Researcher: The target is a beta-lactamase-inhibitor-like PepSY-like domain-containing protein from Pedobacter: MKYALTFLLCLFGLFSCAQHFKLNQLESLIGQPVSSVTDSLVQHRWEVRPELSGKQGHQLYKTFSFGNHASEQGKALSWFRIQADNEITNQLYYQVSGAEAYQLILEEIKQTGAEKKDIQEIEAQQISTYYISTDYIFQTIVGNDSYTIMVMPNQ

The starting design is an 85-residue minibinder: EEEEEEEELEEFKREMRQFFRWMRNILQNPKQQLKALEESGDDDDEGRKRARRILESQIENLKNSMDIVERRAYKYLKKRLRRRQ

This is the structural model for those sequences.
């Protein structure tokens, strides 16, 4: 009994990870079945949003939200979106919940040795950059109070 | 009770507006980058040809998903309005 409770608490602690994803966690979702990705996100306290999800033919789009804004009702703290082809996840968009968390992921992207491509200011308030590594393509999208990371396989 | 239902509906609408604003911003980035690539005239590089393919695929996927999601969000909104009758 004691060892079963201790083991359960250890497992529970593993699933109570940080509120933001690290780069390798995002990469691990690529190539996974949508059901596996959904289970992982729900275990990290993301909520499935079926009203903002859909399927057309072999393509599936699934949307998740995280948290509630304490000072602004009806506003999620963050959004996550995946795309799958034939039920296999091949693209994700992760809205990062702050500049500090974004800088951590950006440094992780740079540490992969990814080649930086196509720096362009798209609007006065938004900058997007692509980073191409051996196995993944990353995109960073920085705007007013918004940070987004896209990950897809480099095929 | 009636006030709570109205507030829940307004919160849903705000979340939808927040989400679609985020999606629109994501879609505008690859559109503008594709324009910049086409204007540069440096198309023979294999890396730039691949960047074009990535941008075009990203634009198509986002547009398709936006169309689908908008229709589904509208259906959910209508469903919530009917339950209040």
């Amino acid at each position: 009994m004691k060892y079963a409770l201790t083991f359960l608490l250890c497992l529970f602690g593993l699933f109570s990870c940080a509120q933001h994803f690290k780069l390798n966690q995002l990469e691990s979702l690529i190539g996974q079945p949508v059901s596996s990705v959904t289970d992982s996100l729900v275990q990290h306290r993301w909520e499935v949003r079926p009203e903002l999800s859909g399927k057309q033919g072999h393509q599936l789009y699934k949307t998740f939200s995280f948290g509630n804004h304490a000072s602004e009702q009806g506003k999620a703290l963050s959004w996550f979106r995946i795309q799958a082809d034939n039920e296999i996840t091949n693209q994700l968009y992760y809205q990062v919940s702050g500049a500090e968390a974004y800088q951590l992921i950006l440094e992780e992207i740079k540490q992969t040795g990814a080649e930086k491509k196509d720096i362009q200011e798209i609007e006065a308030q938004q900058i997007s950059t692509y980073y191409i590594s051996t196995d993944y393509i990353f995109q960073t999208i920085v705007g007013n109070d918004s940070y987004t990371i896209m990950v897809m396989p480099n095929q | 009770e009636e006030e709570e239902e109205e507030e829940e509906l307004e919160e849903f609408k705000r979340e939808m507006r927040q989400f679609f604003r985020w999606m629109r911003n994501i879609l505008q980035n690859p559109k503008q980058q594709l324009k910049a690539l086409e204007e540069s005239g440096d198309d023979d590089d294999e890396g730039r040809k691949r960047a074009r393919r990535i941008l075009e695929s990203q634009i198509e996927n986002l547009k398709n998903s936006m169309d689908i999601v908008e229709r589904r969000a509208y259906k959910y909104l209508k469903k919530r309005l009917r339950r209040r009758q």

Where do they meet?

Modeller: The binder's two helices lie across the target's strands and neighbouring loops. There the target mixes aromatic and aliphatic residues, such as Leu52, Trp79, Tyr93 and Tyr130, with polar ones, such as Arg49, Arg81 and Gln139. Every structure and outcome here is computed, and none rests on a measured affinity.

Researcher: Is I68N likely to hurt the interaction with the target?

Modeller: No, it is predicted to stay about the same. Ile68, on binder helix 2, rests against the target's Gly54, Gln56 and Tyr61. Asparagine keeps the Tyr61 contact and hydrogen-bonds to Gln56, which may offset the lost packing. The starting design remains the parent, the best so far, on which the next candidate is built.

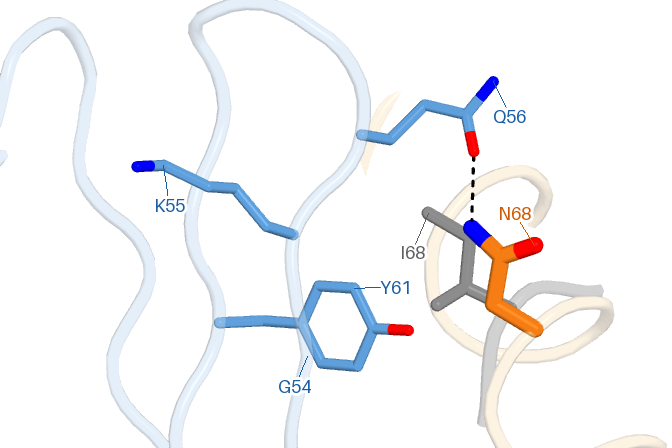
I68N near target Gly54, Gln56 and Tyr61, with the old side chain gray, the new one orange and target residues blue. Dashes in these pictures mark polar contacts in a single prediction; the text goes by what most predictions agree on, which may be fewer bonds.

Researcher: Is the F12L candidate predicted to be a stronger binder than the parent, or a weaker one?

Modeller: A far stronger one in the predictions, and it becomes the parent. Phe12, on binder helix 1, lies against the target's Glu51, whereas leucine only grazes that residue and its loop neighbour Arg49. A bulky ring may suit this charged loop poorly. Binder Asn61 also gains a hydrogen bond to target Gln91, but the contacts don't readily explain so large a gain.

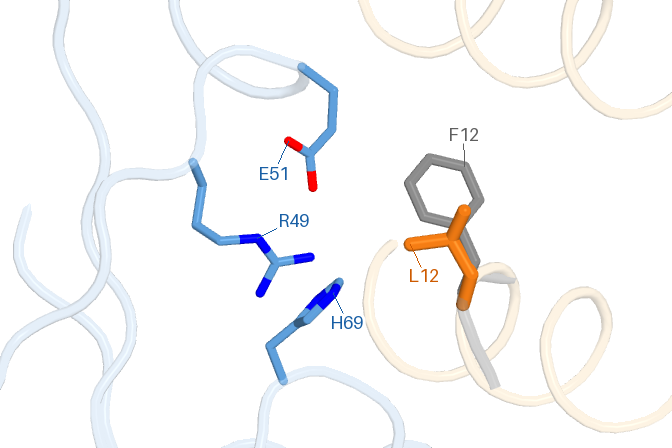
F12L beside target Arg49, Glu51 and His69.

Researcher: Where does Q58E land relative to the parent?

Modeller: Far below it, as modelled. Gln58, on binder helix 2, hydrogen-bonds to the target's Tyr93, Tyr130 and Gln139. Glutamate keeps both tyrosines but loses Gln139. An amide can donate and accept hydrogen bonds, while a carboxylate only accepts them, and its charge may be costly to shield from water here.

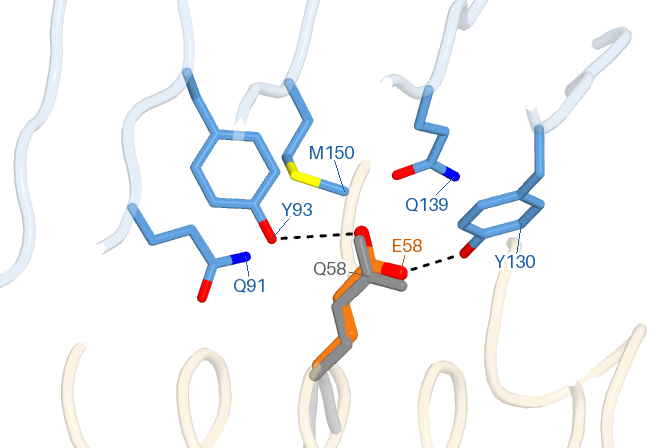
Q58E among target Tyr93, Tyr130 and Gln139.

Researcher: Would N29Y tighten or loosen the predicted grip?

Modeller: It is expected to tighten it, so the mutation joins F12L in the parent. Asn29, on binder helix 1, hydrogen-bonds to the target's Ser128. Tyrosine gives up that bond but spreads across target Ile127, Ser128 and Ile141, and its ring probably suits the isoleucines better than a small amide does. Meanwhile, binder Gln33 picks up hydrogen bonds to that serine.

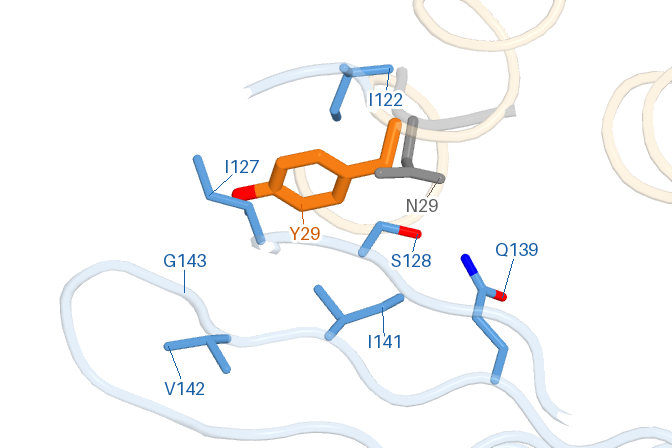
N29Y beside target Ile127, Ser128 and Ile141.

Researcher: Would you expect W22T to loosen the binder's hold?

Modeller: Yes, the predicted hold loosens greatly. Trp22, on binder helix 1, nestles among the target's Trp79, Arg81, Tyr93, Gln95 and Thr148, and hydrogen-bonds to the last. The threonine candidate cannot be placed reliably, so its contacts are unknown. Presumably such a small side chain cannot replace the broad indole ring.

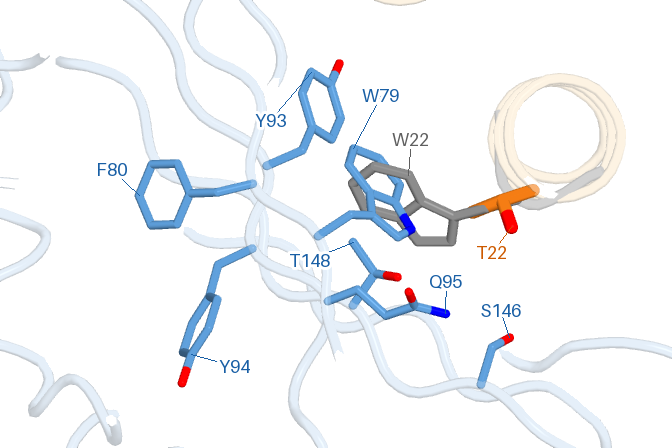
W22T with target Trp79, Tyr93, Gln95 and Thr148.

Researcher: Could you tell me whether F19V is likely to hurt the interaction?

Modeller: Yes, it is predicted to hurt badly. Phe19, on binder helix 1, spans the target's Leu52, Thr63, Trp79 and Arg81. Valine reaches only Trp79, so it seems too short to bridge this patch. The binder's Arg14 and Gln18 also lose hydrogen bonds to the backbone of a target loop.

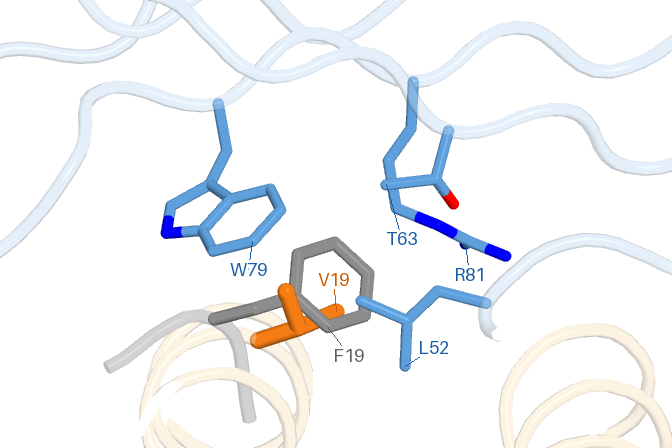
F19V among target Leu52, Thr63, Trp79 and Arg81.

Researcher: Which better describes Q58N in the predictions, stronger than the parent or weaker?

Modeller: Much weaker, as computed. Asparagine keeps the amide of binder Gln58 but is one carbon shorter. It still hydrogen-bonds to target Tyr130, yet trades target Tyr93 and Gln139 for Gln91. Together with Q58E, this suggests that both reach and chemistry matter here.

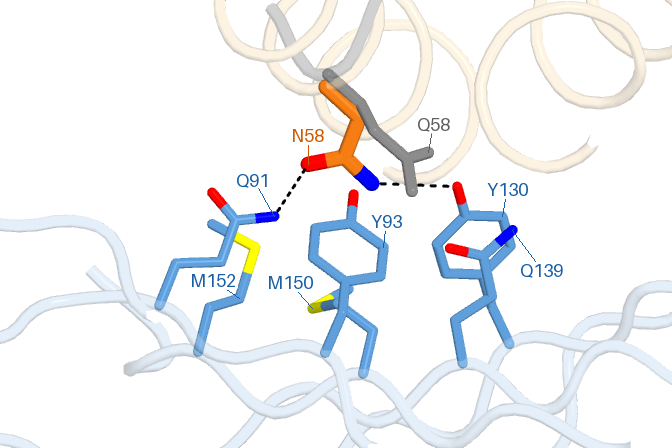
Q58N with target Gln91, Tyr93, Tyr130 and Gln139.

Researcher: Where does a candidate with both I26L and V69T land?

Modeller: Above the parent in the predictions, and both mutations are carried forward. On binder helix 1, Leu26 keeps isoleucine's contacts with target Tyr93 and Thr148 but drops Ile141. On helix 2, Thr69 keeps valine's contact with target Leu52, drops Ser53 and hydrogen-bonds to target Arg81. That arginine also gains a bond to the backbone of binder Ser65, while losing touch with binder Met23. A hydroxyl on a valine-sized side chain plausibly suits the spot, but neither mutation can be credited alone.

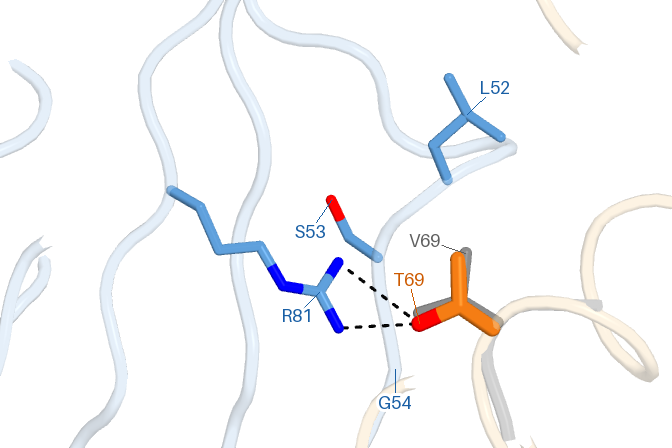
V69T near target Leu52, Ser53 and Arg81.

Researcher: Would M16I tighten or loosen the modelled grip?

Modeller: Neither, by the prediction, so the parent keeps methionine. Met16, on binder helix 1, touches the target's Glu51, while isoleucine touches neighbouring Leu52. The binder's Glu11 and Glu15 also shift from target Gly74 to other nearby residues. It looks like an even exchange.

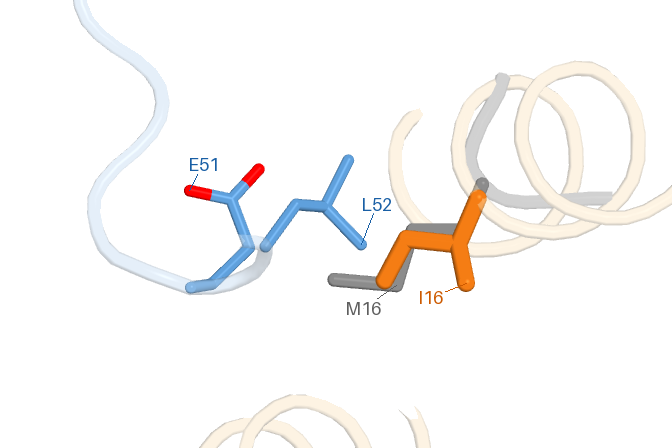
M16I beside target Glu51 and Leu52.

Researcher: Would you expect Q33E to loosen the hold?

Modeller: No, the computed hold is about unchanged, and glutamine stays. Gln33, on binder helix 1, contacts target Ile119 and hydrogen-bonds to both the side chain and backbone of target Ser128. Glutamate loses the backbone bond, keeps the rest and adds contact with target Gln120. A serine hydroxyl can donate to either an amide or a carboxylate, which may explain the tolerance.

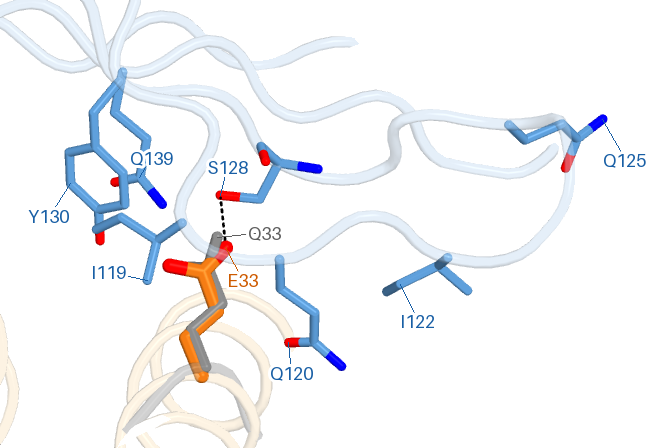
Q33E near target Ile119, Gln120 and Ser128.

Researcher: Is N64L likely to harm the interaction?

Modeller: No, the prediction is much the same, and the parent stands. Asn64, on binder helix 2, only brushes the target's Tyr61. Leucine settles against that ring, as a nonpolar side chain can, while binder Arg72 loses its hydrogen bond to the backbone of target Ser53. The added packing brings no evident net benefit.

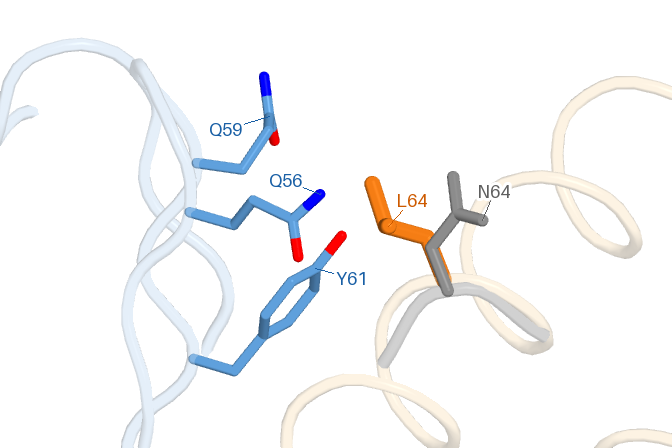
N64L beside target Gln56, Gln59 and Tyr61.

Researcher: Is F19M expected to make a stronger binder or a weaker one?

Modeller: Neither; it is predicted to bind about equally, so binder Phe19 stays. Methionine loses the ring's contacts with target Thr63 and Arg81, but still reaches both Leu52 and Trp79, and binder Met23 regains contact with that arginine. Set beside valine, this suggests that hydrophobic reach matters more here than an aromatic ring.

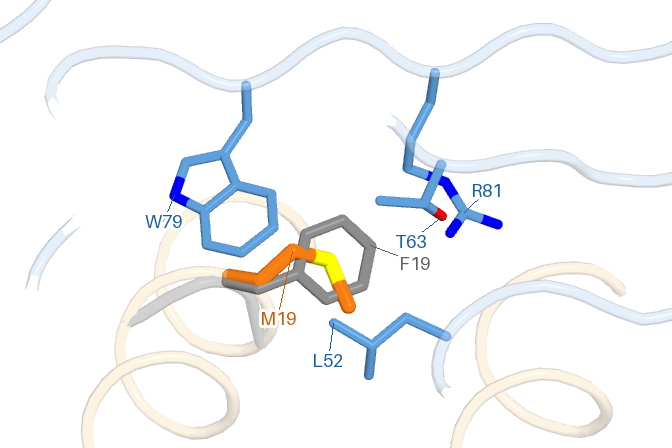
F19M among target Leu52, Thr63, Trp79 and Arg81.

Researcher: Where does Q58R fall relative to the parent?

Modeller: Far below it in the predictions. Arginine hydrogen-bonds to the target's Tyr93, Tyr130 and Gln139, just as binder Gln58 does, so those contacts don't explain the drop. Elsewhere, binder Tyr29 loses touch with target Ile127. One inference that also fits glutamate and asparagine is that this site prefers a neutral side chain of glutamine's length.

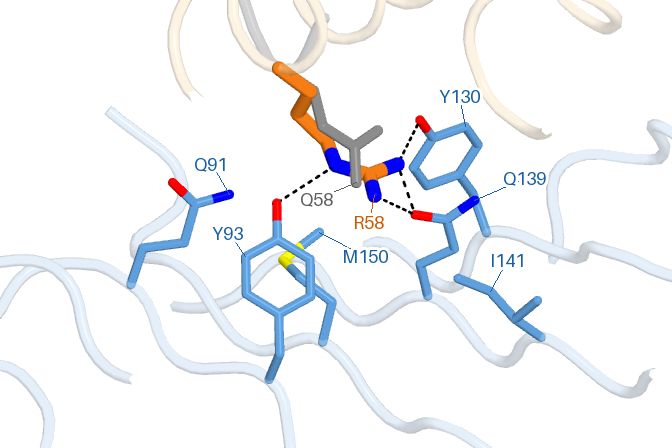
Q58R among target Tyr93, Tyr130 and Gln139.

Researcher: Would N61H make the predicted grip tighter or looser?

Modeller: Neither is expected, and the mutation is not kept. Asn61, on binder helix 2, skims the target's Gln59, Tyr61, Gln83 and Gln91. The larger histidine leans on Gln83, while binder Glu11 and Glu15 again leave target Gly74. This largely polar patch appears to accept either side chain.

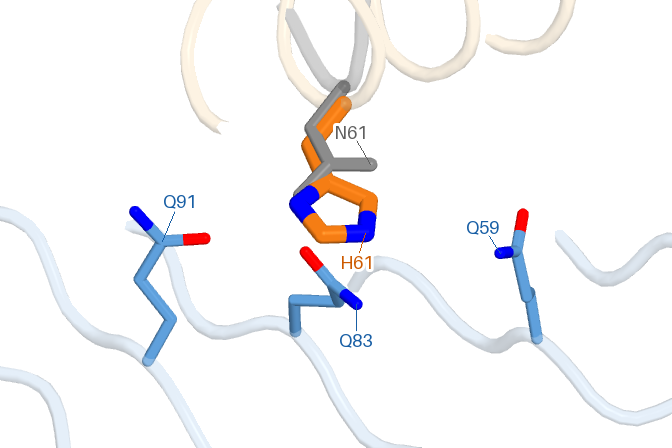
N61H near target Gln59, Gln83 and Gln91.

Researcher: Would you expect I54E together with E70S to loosen the hold?

Modeller: Yes, the modelled hold loosens, so neither is kept. Both sit on binder helix 2. Ile54 lies against the target's Tyr130 and Ile137, whereas glutamate there finds no lasting partner. Position 70 has no consistent target contact as either glutamate or serine. Putting a charge by a hydrophobic patch is a plausible cause, but serine also favors helices less than glutamate does, and the effects cannot be separated.

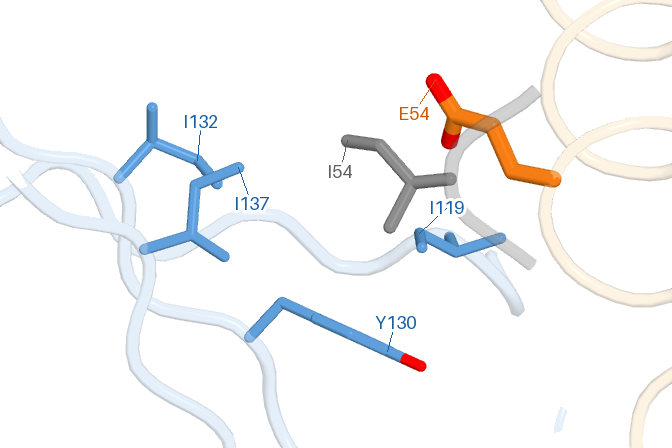
I54E beside target Tyr130, Ile132 and Ile137.

Researcher: Is E15R likely to hurt the interaction?

Modeller: No, it is predicted to stay about level, leaving the parent unchanged. Glu15, on binder helix 1, forms a salt bridge with target Arg49 and a backbone hydrogen bond with target Gly74. Arginine puts a like charge near Arg49, yet lies against it and target Trp79, and still bonds to Gly74's backbone. That packing may compensate, or the salt bridge may contribute little.

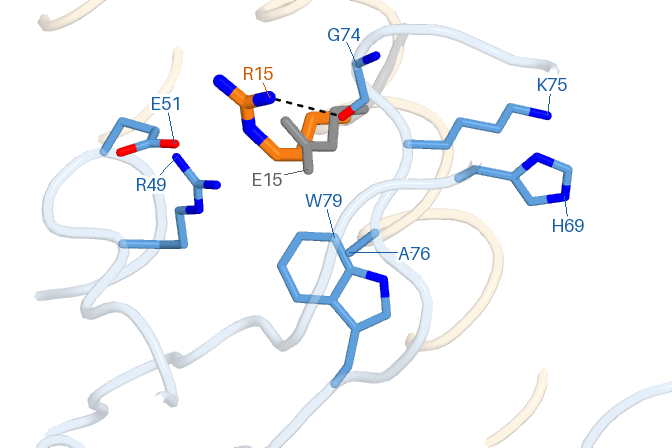
E15R near target Arg49, Gly74 and Trp79.

Researcher: Which design comes out best overall?

Modeller: The one carrying F12L, I26L, N29Y and V69T. It is predicted to bind far better than the start, with a confidently modelled interface. Its sequence is: EEEEEEEELEELKREMRQFFRWMRNLLQYPKQQLKALEESGDDDDEGRKRARRILESQIENLKNSMDITERRAYKYLKKRLRRRQ

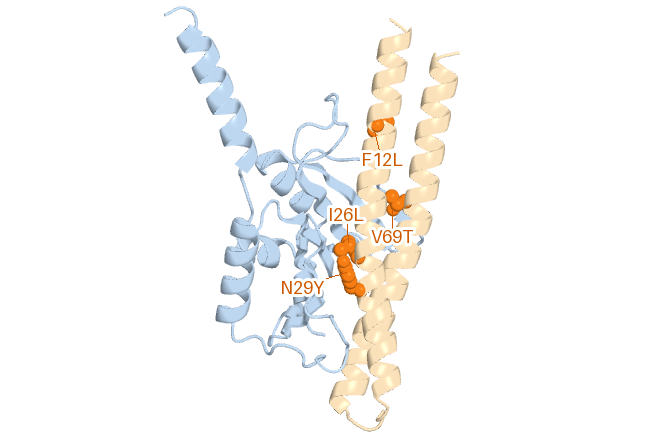
The final complex, with the target pale blue, the binder pale orange and the side chains changed by F12L, I26L, N29Y and V69T as orange spheres.

Researcher: What does this target want from a binder?

Modeller: The predictions favor an interface built on binder positions 19, 22 and 58. Position 19 suits phenylalanine or methionine, long enough to bridge target Leu52 and Trp79. Position 22 suits tryptophan, lying among target Trp79, Tyr93 and Thr148. Position 58 suits glutamine, offering a neutral amide to target Tyr93, Tyr130 and Gln139.

Around that core, they favor leucine over phenylalanine at binder position 12, tyrosine at 29 against the target's isoleucines, and Leu26 with Thr69 as a pair. Binder positions 15, 16, 33, 61, 64 and 68 tolerate the substitutions tried without clear gain. The predictions argue against small side chains at 19 or 22, against shortening or charging 58 and, less certainly, against replacing hydrophobic Ile54 with an acidic residue.